# Shaping an antibody against a putative nucleotidyltransferase

The target is a putative nucleotidyltransferase from Bacteroidota, or possibly one domain of it. The binder is an antibody Fv.

Target sequence: MEIINIHTKTLERLCQKYSVKRMYVFGSVTTPLFTQESDLDFLIDFDDKLDFATYANNFFLLQEELSNLFHRKIDLITEKSLRNPYLIESINASKKMIYGSE

Starting design: VH: QVHLEESGGGLVKPGGSLRLSCVASGFSFSGYFMSWIRQAPGKGLEWLSYISPDGDEISNADSMKGRFTISRDNARSSLYLQVHSLRVEDTAVYYCARIDFSRSKNTDYFAHWGQGTLVTVSS VL: QSALTQPPSASGTPGQRVTISCSGSSSNILFLGAHWYQQLPGTAPKLLIYSNYRRPSGVPDRFSGSRSGTSASLAISGLRSEDEADYYCAAWDFFGSVYVFGTGTKVTVL

Backbone model:
């Protein structure tokens, strides 16, 4: 969580820039098992009013900016595309909201 | 260890029907999404359908519209594909496949396939 | 529903590097990544690469994958005669809740 907390202000700016309603981190970053080689895992939900073209463009750009910010592989998942039952269980067990409400 | 064995293929006339079966062993069948995929001779792979572990969630390719029905019997570790109103273009090898989800990514893929059962639709 | 687009063929001599492209869309490869399957003559497909670049246990590291935007690529380094097969990319499509295979690429070892 330290690597996330260092960048809180930048993450808020990116969420505002790309119309992210909620952002969570999950997985190893929330645990002592996090290492230099660990991916960073984010779960997001965009503003409900985005058309698909904007949604897709913002997803691509946000993924690039997160990768540049953290200098590592980023796994960015939207709530609407989430279907993996093992991942859903893991996310619900570890997720921490870092931007947004409810 | 994981085994999937298809059966029920054969020669059938246009307009006919078949029930394809897939018997699973070496894993807890009732815990997995399952899929049917086909391949016409000399052609590429075509995904047909999946079914959730409890049978409540089904997704079908457009090519199946109203002619094919996926089902499962968890007590018999079996997956089924009921095929109706068969056409010559339905001639293919039909594969049973287990859907595997990544442990950490929101993605799924087919790591385990049967050897397929051939359906030939010809007059 | 549209297949992912691949070149119909690729070839190389033993030891060469061969690459295969796969063109998808924002509704599939961009959000959910790409997978690759190898089909040897007369056999069922086998998973080769999943989640863009990950190798299942038992797949040699001379097989590698990548994704850029809506496109994916498979590379085979140190080409061997046993690599002569059909290769399919695949992706889940977010909109249709469907799985989509690529058109397939036949790799020939000269």
């Amino acid at each position: 969580m330290e690597i996330i907390n260092i960048h809180t202000k930048t993450l808020e700016r990116l969420c505002q820039k790309y119309s992210v309603k909620r952002m969570y981190v999950f997985g190893s970053v929330t645990t002592p098992l996090f290492t230099q080689e660990s991916d960073l895992d984010f779960l997001i939900d965009f503003d409900d009013k985005l058309d698909f073209a904007t949604y897709a463009n913002n997803f691509f750009l946000l993924q690039e900016e997160l990768s540049n910010l953290f200098h590592r592989k980023i796994d960015l998942i939207t709530e609407k595309s989430l279907r993996n039952p093992y991942l859903i269980e893991s996310i619900n067990a570890s997720k921490k909201m870092i931007y947004g409400s409810e | 260890q994981v085994h999937l064995e298809e059966s029920g293929g054969g020669l059938v006339k246009p307009g006919g029907s078949l029930r394809l079966s897939c018997v699973a062993s070496g894993f807890s069948f009732s815990g997995y999404f399952m899929s049917w995929i086909r391949q016409a001779p000399g052609k590429g792979l075509e995904w047909l359908s999946y079914i959730s572990p409890d049978g409540d969630e089904i997704s079908n390719a457009d090519s199946m519209k109203g002619r094919f029905t996926i089902s499962r019997d968890n007590a018999r570790s079996s997956l089924y594909l009921q095929v109706h109103s068969l056409r010559v273009e339905d001639t293919a090898v039909y594969y049973c496949a287990r859907i595997d989800f990544s442990r950490s990514k929101n993605t799924d893929y087919f790591a385990h396939w049967g050897q397929g059962t051939l359906v030939t639709v010809s007059s | 529903q549209s297949a992912l687009t691949q070149p119909p063929s690729a070839s190389g001599t033993p030891g060469q590097r061969v690459t295969i492209s796969c063109s998808g869309s924002s509704s599939n490869i961009l959000f959910l990544g790409a997978h690759w399957y190898q089909q040897l003559p007369g056999t069922a497909p086998k998973l080769l690469i999943y989640s863009n670049y990950r190798r299942p246990s038992g797949v040699p590291d001379r097989f590698s994958g990548s994704r850029s935007g809506t496109s994916a690529s498979l590379a085979i380094s140190g080409l061997r005669s046993e690599d002569e097969a059909d290769y399919y990319c695949a992706a889940w499509d977010f909109f249709g809740s469907v799985y989509v295979f690529g058109t397939g690429t036949k790799v020939t070892v000269l």

The site includes a helical stretch from Phe52 to Gln63, a run from Lys73 to Leu87 that passes through strand, loop and helix, and the loop residue Asp39. The prefixes H: and L: mark the antibody's heavy and light chains, and unprefixed residues belong to the target. Numbering is sequential along each chain.

All structures and binding effects here are computed, and none is measured in a laboratory. Each round is compared with the working design, the best one so far. At first this is the starting design, which has no reliably modelled position on the target.

## Round 1

What does H:Phe33→Ser/H:Asp108→Thr do? It removes a ring from CDR-H1 and a negative charge from CDR-H3, neither with known contacts.

Result: A predicted loss. The variant's placement is also uncertain, so contacts offer no explanation.

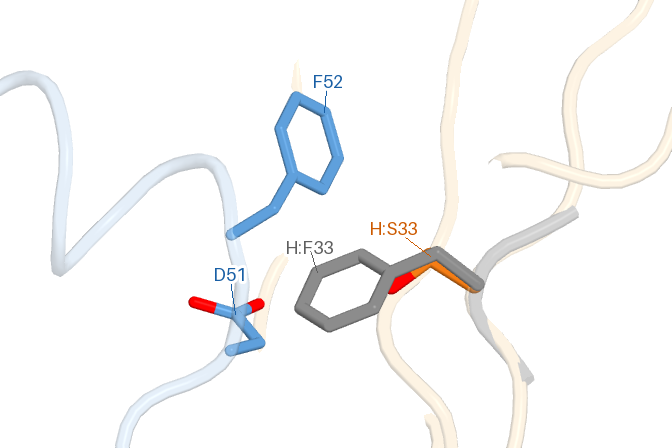
H:Phe33→Ser near Asp51 and Phe52, with the old binder laid onto the new pose; close-ups show old side chains gray, new ones orange and target residues blue. Only one of the repeated predictions is pictured each time, with dashes for its possible hydrogen bonds; the text goes by what most predictions agree on, which may be fewer bonds.

## Round 2

How does H:Phe101→Ser/L:Trp92→Leu fare? Both original residues are aromatic, in CDR-H3 and CDR-L3 respectively, and their partners are unknown.

Result: The pair brings a predicted loss. Shedding aromatic surface may matter, but no trustworthy complex supports that guess.

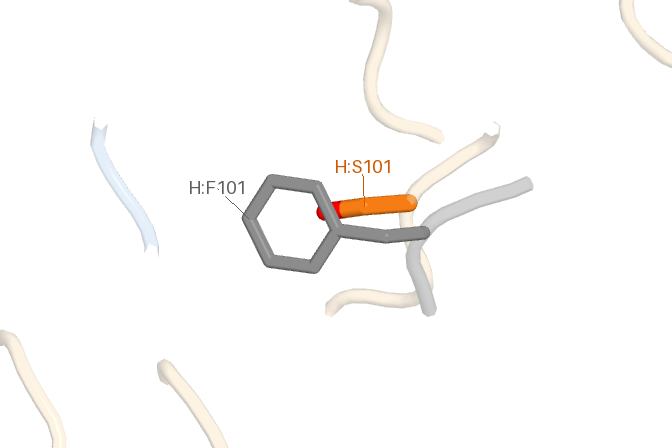
H:Phe101→Ser, with the old binder laid onto the new pose and no target residue near enough to draw.

## Round 3

What if the same rings give way to a small polar group and an acid, in H:Phe101→Thr/L:Trp92→Asp?

Result: This is a predicted loss, with no dependable contacts to account for it.

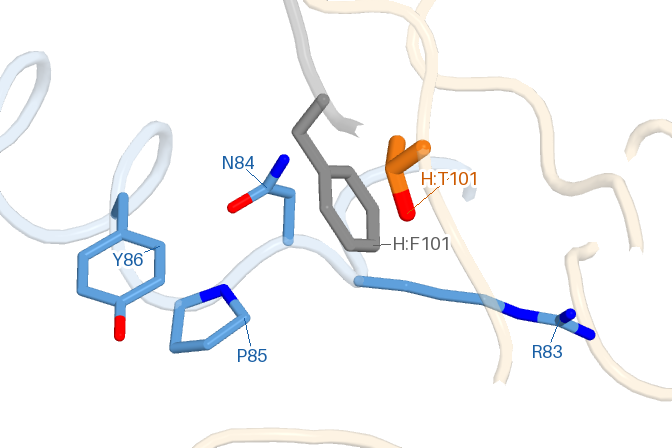
H:Phe101→Thr beside Arg83, Asn84, Pro85 and Tyr86.

## Round 4

What follows from H:Phe101→Leu/H:Ser102→Gly? These CDR-H3 neighbors have no established contacts. Leucine stays hydrophobic, while glycine frees the backbone.

Result: A predicted loss follows. The binding geometry remains unresolved, as does each replacement's share of the effect.

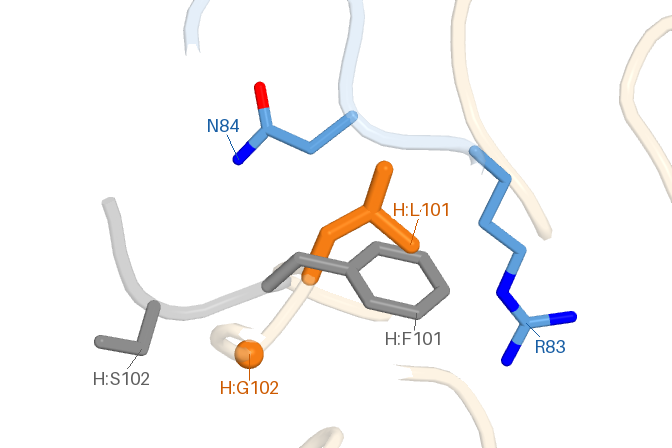
H:Phe101→Leu/H:Ser102→Gly near Arg83 and Asn84, with the old binder laid onto the new pose.

## Round 5

How does the design respond to L:Tyr53→Asp/L:Trp92→Asp? Acids replace aromatics in CDR-L2 and CDR-L3, whose partners are still unknown.

Result: It shows a predicted loss. Without a credible complex, the effects of added charge and removed bulk cannot be separated.

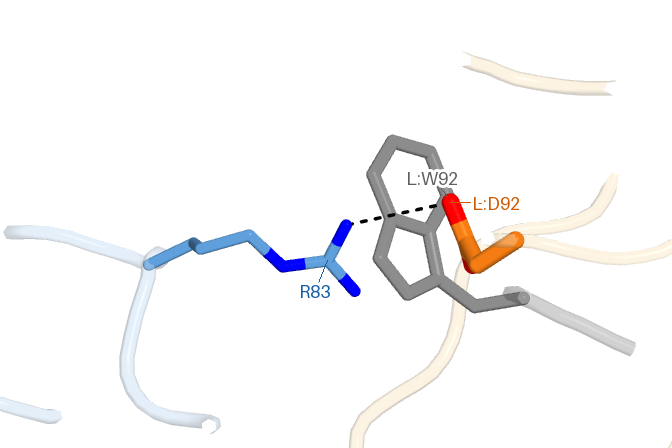
L:Trp92→Asp beside Arg83.

## Round 6

What comes of H:Ser104→Met/L:Ser27→Val, which makes serines in CDR-H3 and CDR-L1 hydrophobic? Neither has a known contact.

Result: Predicted binding is essentially unchanged, and placement stays uncertain. The starting design remains the working design.

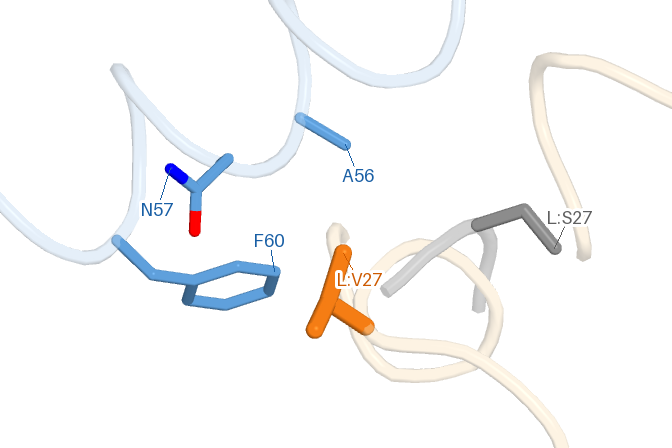
L:Ser27→Val near Ala56, Asn57 and Phe60, with the old binder laid onto the new pose.

## Round 7

What is the effect of H:Arg103→Lys/L:Trp92→Phe? Neither original residue has an assigned partner. The CDR-H3 position keeps its positive charge, and the CDR-L3 position gets a smaller ring.

Result: A predicted gain, and this becomes the working design. The antibody now has a well-defined position, with H:Lys103 grazing Tyr86 and L:Phe92 lying against Arg83. A ring suits arginine's flat, charged end, and phenylalanine may fit here more easily than tryptophan. Either replacement could be responsible, however.

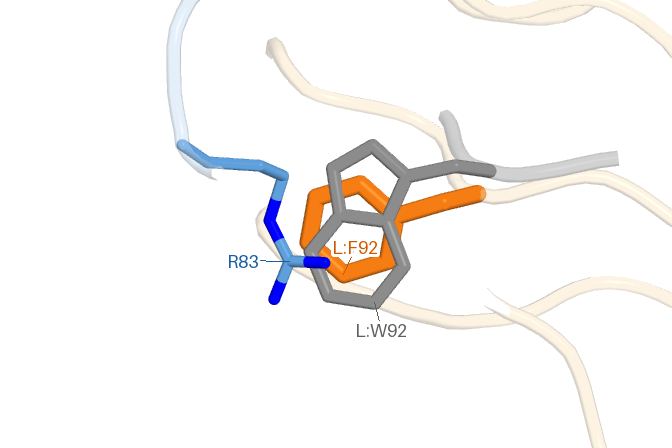
L:Trp92→Phe beside Arg83.

## Round 8

What happens with H:Phe101→Ser/H:Ser102→Glu? H:Phe101 rests against Arg83, Asn84, Pro85 and Tyr86, and H:Ser102 makes a backbone hydrogen bond to Asn84.

Result: The predicted loss is large, and the defined placement disappears. Serine probably cannot cover the surface that the ring did. Every variant replacing H:Phe101 loses ground, which fits this reading, though each carries another replacement too.

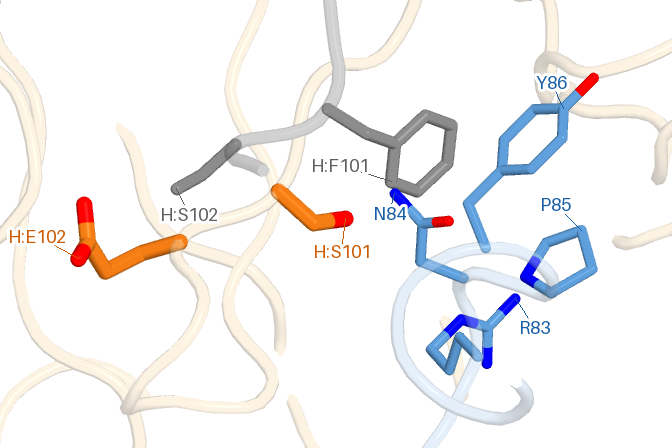
H:Phe101→Ser/H:Ser102→Glu beside Arg83, Asn84, Pro85 and Tyr86.

## Round 9

How does H:Asn106→Ser/L:Phe31→Ser compare? H:Asn106, in CDR-H3, nestles against Ile77, Leu82 and Leu87 and hydrogen-bonds to the backbone of Ser81, Arg83 and Asn84. L:Phe31, in CDR-L1, touches Phe52, Tyr55, Ala56, Phe59 and Thr78.

Result: A predicted loss leaves the variant without a reliable placement. Serine is probably too short to reproduce the amide's hydrogen bonds, too small and polar for the hydrophobic patch, or both.

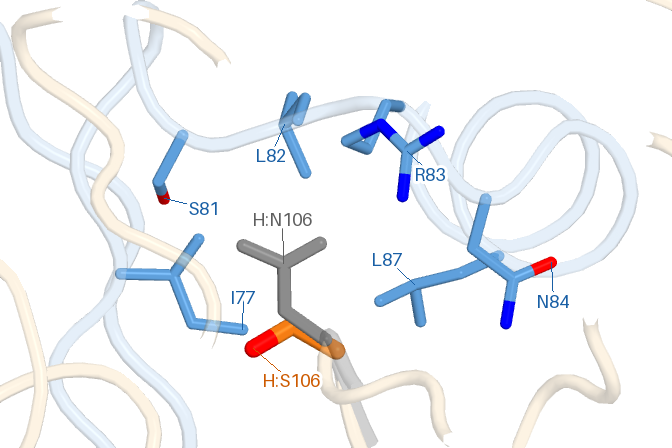
H:Asn106→Ser among Ile77, Ser81, Leu82, Arg83, Asn84 and Leu87.

## Round 10

Where does L:Leu32→Asn/L:Phe92→Asp lead? L:Leu32, in CDR-L1, only brushes Ser81, while L:Phe92 lies against Arg83.

Result: It leads to a predicted loss and an uncertain complex. Aspartate could in principle pair with arginine, yet every variant with it at this position fares worse. Arg83 may prefer a ring here, although the accompanying replacements cloud that inference.

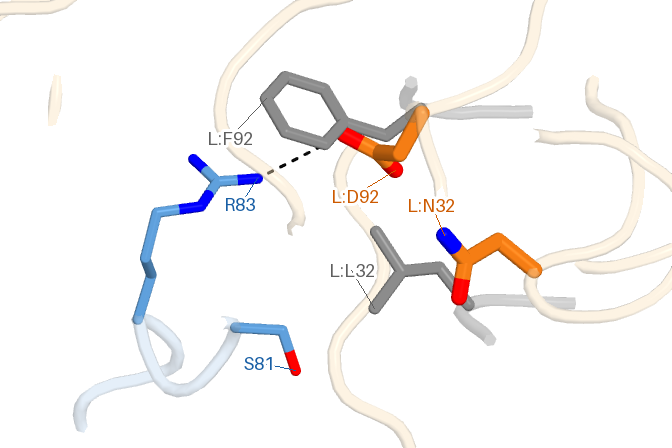
L:Leu32→Asn/L:Phe92→Asp beside Ser81 and Arg83.

## Round 11

What does L:Leu30→Met/L:Phe94→Lys change? L:Leu30, in CDR-L1, sits against Ala56, Phe59 and Phe60. L:Phe94, in CDR-L3, rests on Ser81.

Result: There is a large predicted loss, and the antibody no longer settles reliably. Lysine brings a positive charge near a stretch that already holds Lys80 and Arg83, making it a plausible cause. Flexible methionine may also fit the helix less well than branched leucine.

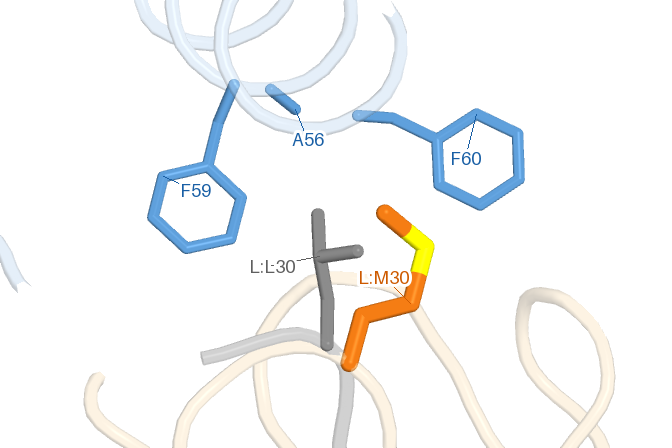
L:Leu30→Met beside Ala56, Phe59 and Phe60.

## Round 12

How does H:Lys105→Gln/L:Tyr53→Glu turn out? H:Lys105, in CDR-H3, forms salt bridges with Asp39 and Asp75 and a backbone hydrogen bond to Asn84. L:Tyr53 leans on Lys73.

Result: The outcome is a predicted loss, with no dependable geometry. Neutral glutamine cannot form salt bridges, which is a likely cost. Any attraction between the new glutamate and Lys73 appears not to compensate.

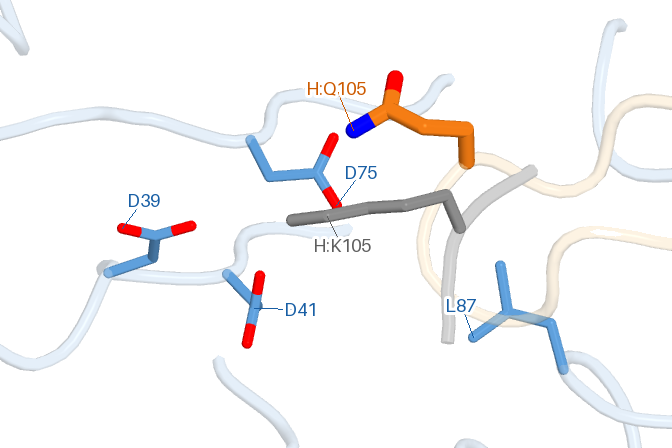
H:Lys105→Gln near Asp39, Asp41, Asp75 and Leu87, with the variant laid onto the earlier design's pose.

## Round 13

What if leucine replaces two rings, in L:Phe31→Leu/L:Phe94→Leu? L:Phe31 touches Phe52, Tyr55, Ala56, Phe59 and Thr78, and L:Phe94 touches Ser81.

Result: Predicted binding holds about level, and the working design stays as it is. L:Leu31 keeps Phe52, Tyr55 and Phe59 but gives up Ala56 and Thr78. L:Leu94 keeps Ser81 and adds Tyr55, while L:Phe95 reaches Phe52. H:Asn106 trades its hydrogen bonds to the Arg83 and Asn84 backbone for a new one to Ser81.

These shifts may cancel out. Taken with rounds 9 and 11, they suggest that hydrophobic bulk matters more than aromaticity at both positions.

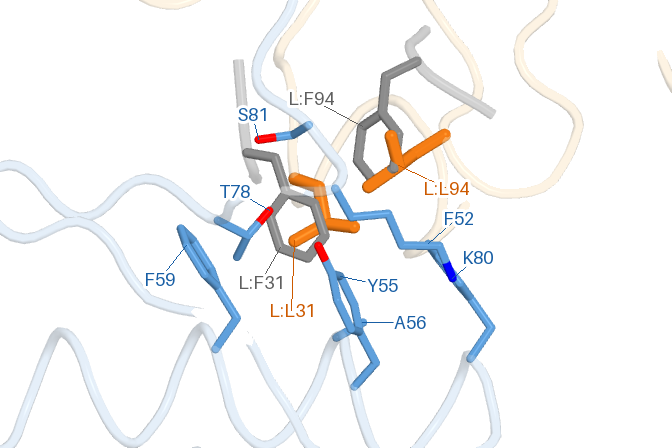
L:Phe31→Leu/L:Phe94→Leu among Phe52, Tyr55, Ala56, Phe59, Thr78, Lys80 and Ser81.

## Round 14

What does L:Leu32→Tyr/L:Tyr53→Ser bring? L:Leu32 makes only glancing contact with Ser81, and L:Tyr53 leans on Lys73.

Result: A large predicted gain makes this the working design. L:Tyr32 hydrogen-bonds to the Ser81 backbone and presses against Ser81 and Arg83, while L:Ser53 has no persistent contact. Elsewhere, L:Phe95 meets Phe52 and L:Phe31 leaves Thr78.

Tyrosine offers both a broad ring and a hydroxyl, a likely advantage over leucine or round 10's asparagine. Its effect is not isolated, but the contact with Lys73 appears dispensable.

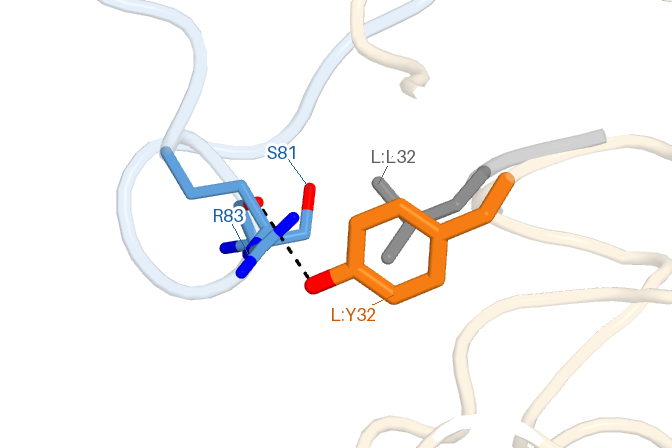
L:Leu32→Tyr beside Ser81 and Arg83.

## Round 15

What is the effect of adding methyl groups through H:Ser28→Thr/H:Ser104→Thr? H:Ser28, in CDR-H1, has no lasting target contact, and H:Ser104 skims Leu87.

Result: No appreciable change is predicted, so neither is kept. The threonines repeat the serines' contact pattern, probably because these positions lie outside the interface or at its edge.

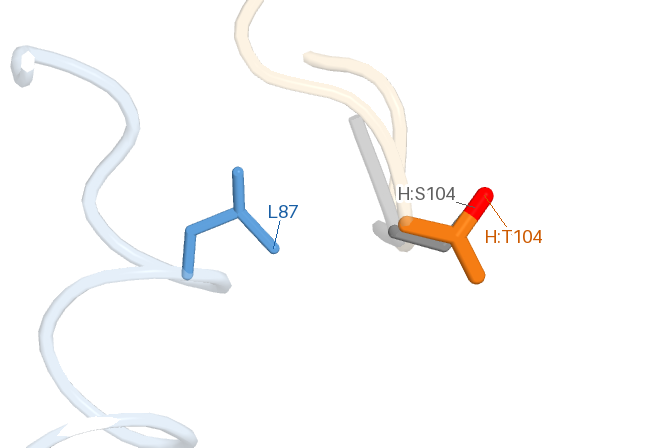
H:Ser104→Thr beside Leu87.

## Round 16

How does L:Phe95→Val/L:Gly96→Leu fare in CDR-L3? L:Phe95 rests on Phe52, while L:Gly96 makes no consistent contact.

Result: The pair gives a predicted gain and joins the working design. L:Val95 still touches Phe52, and L:Leu96 has no consistent partner, so contacts do not explain the improvement. Replacing glycine might stiffen the loop, or valine might fit more comfortably.

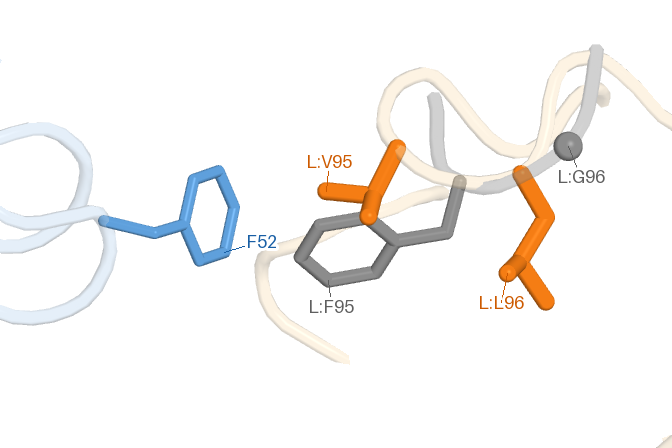
L:Phe95→Val/L:Gly96→Leu near Phe52.

## Round 17

What follows when L:Ser27→Arg/L:Tyr99→Asp introduces charges? L:Ser27 touches Phe52, and L:Tyr99, in CDR-L3, hydrogen-bonds to Arg83.

Result: A predicted loss follows. L:Arg27 keeps the Phe52 contact, but L:Asp99 has no stable partner. Aspartate is probably too short to reach Arg83 despite its complementary charge, though the arginine may share the blame.

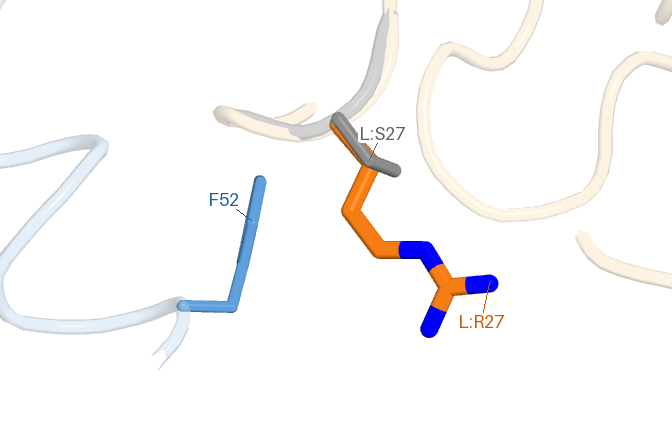
L:Ser27→Arg beside Phe52.

## Round 18

What comes of H:Gly55→Ser/H:Ser104→Thr? H:Gly55, in CDR-H2, has no lasting target contact, and H:Ser104 now lightly touches Asp75 and Leu87.

Result: The prediction hardly moves, and neither replacement is kept. H:Ser55 finds no partner, and H:Thr104 makes the same faint contacts, again suggesting peripheral positions.

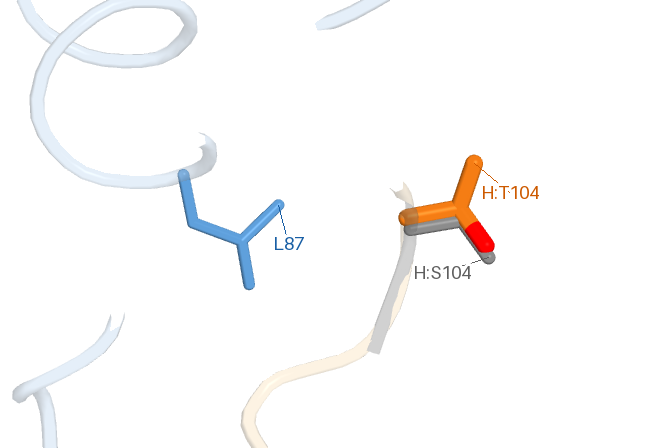
H:Ser104→Thr beside Leu87.

## The final design

The best design is the one from round 16, carrying H:Arg103→Lys/L:Leu32→Tyr/L:Tyr53→Ser/L:Trp92→Phe/L:Phe95→Val/L:Gly96→Leu. It shows a large predicted gain over the start, and its interface is modelled with confidence.

Final sequence: VH: QVHLEESGGGLVKPGGSLRLSCVASGFSFSGYFMSWIRQAPGKGLEWLSYISPDGDEISNADSMKGRFTISRDNARSSLYLQVHSLRVEDTAVYYCARIDFSKSKNTDYFAHWGQGTLVTVSS VL: QSALTQPPSASGTPGQRVTISCSGSSSNILFYGAHWYQQLPGTAPKLLIYSNSRRPSGVPDRFSGSRSGTSASLAISGLRSEDEADYYCAAFDFVLSVYVFGTGTKVTVL

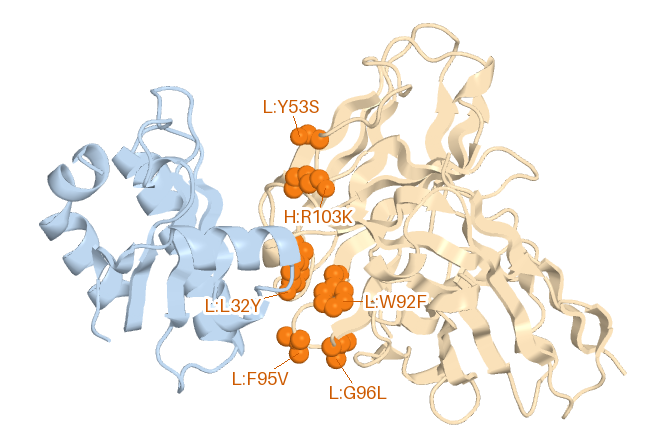
The whole final complex, with the target pale blue, the binder pale orange and side chains that differ from the start as orange spheres.

## What this target wants

On the helical face formed by Phe52, Tyr55, Ala56, Phe59 and Phe60, the predictions favor hydrophobic side chains: L:Leu30, L:Phe31, L:Phe94 and L:Val95. Leucine appears tolerable at L:31 and L:94.

From Ser81 to Tyr86, they favor rings combined with hydrogen bonds. H:Phe101 covers Arg83 through Tyr86, and H:Lys103 hydrogen-bonds to Tyr86. Arg83 is surrounded by the rings of L:Tyr32 and L:Phe92, a hydrogen bond from L:Tyr99 and a salt bridge from H:Asp108. H:Asn106 and L:Tyr32 bond to the target's backbone. Nearby, Asp39 and Asp75 appear to want the positive charge of H:Lys105, despite its closeness to Lys73.

The predictions argue against shrinking H:Phe101, putting serine at H:106 or L:31, placing lysine at L:94, neutralizing H:Lys105, or exchanging the rings beside Arg83 for aspartate. Small replacements at H:28, H:55 and H:104 seem to offer little. Because replacements always come in pairs, each single-position preference remains an inference.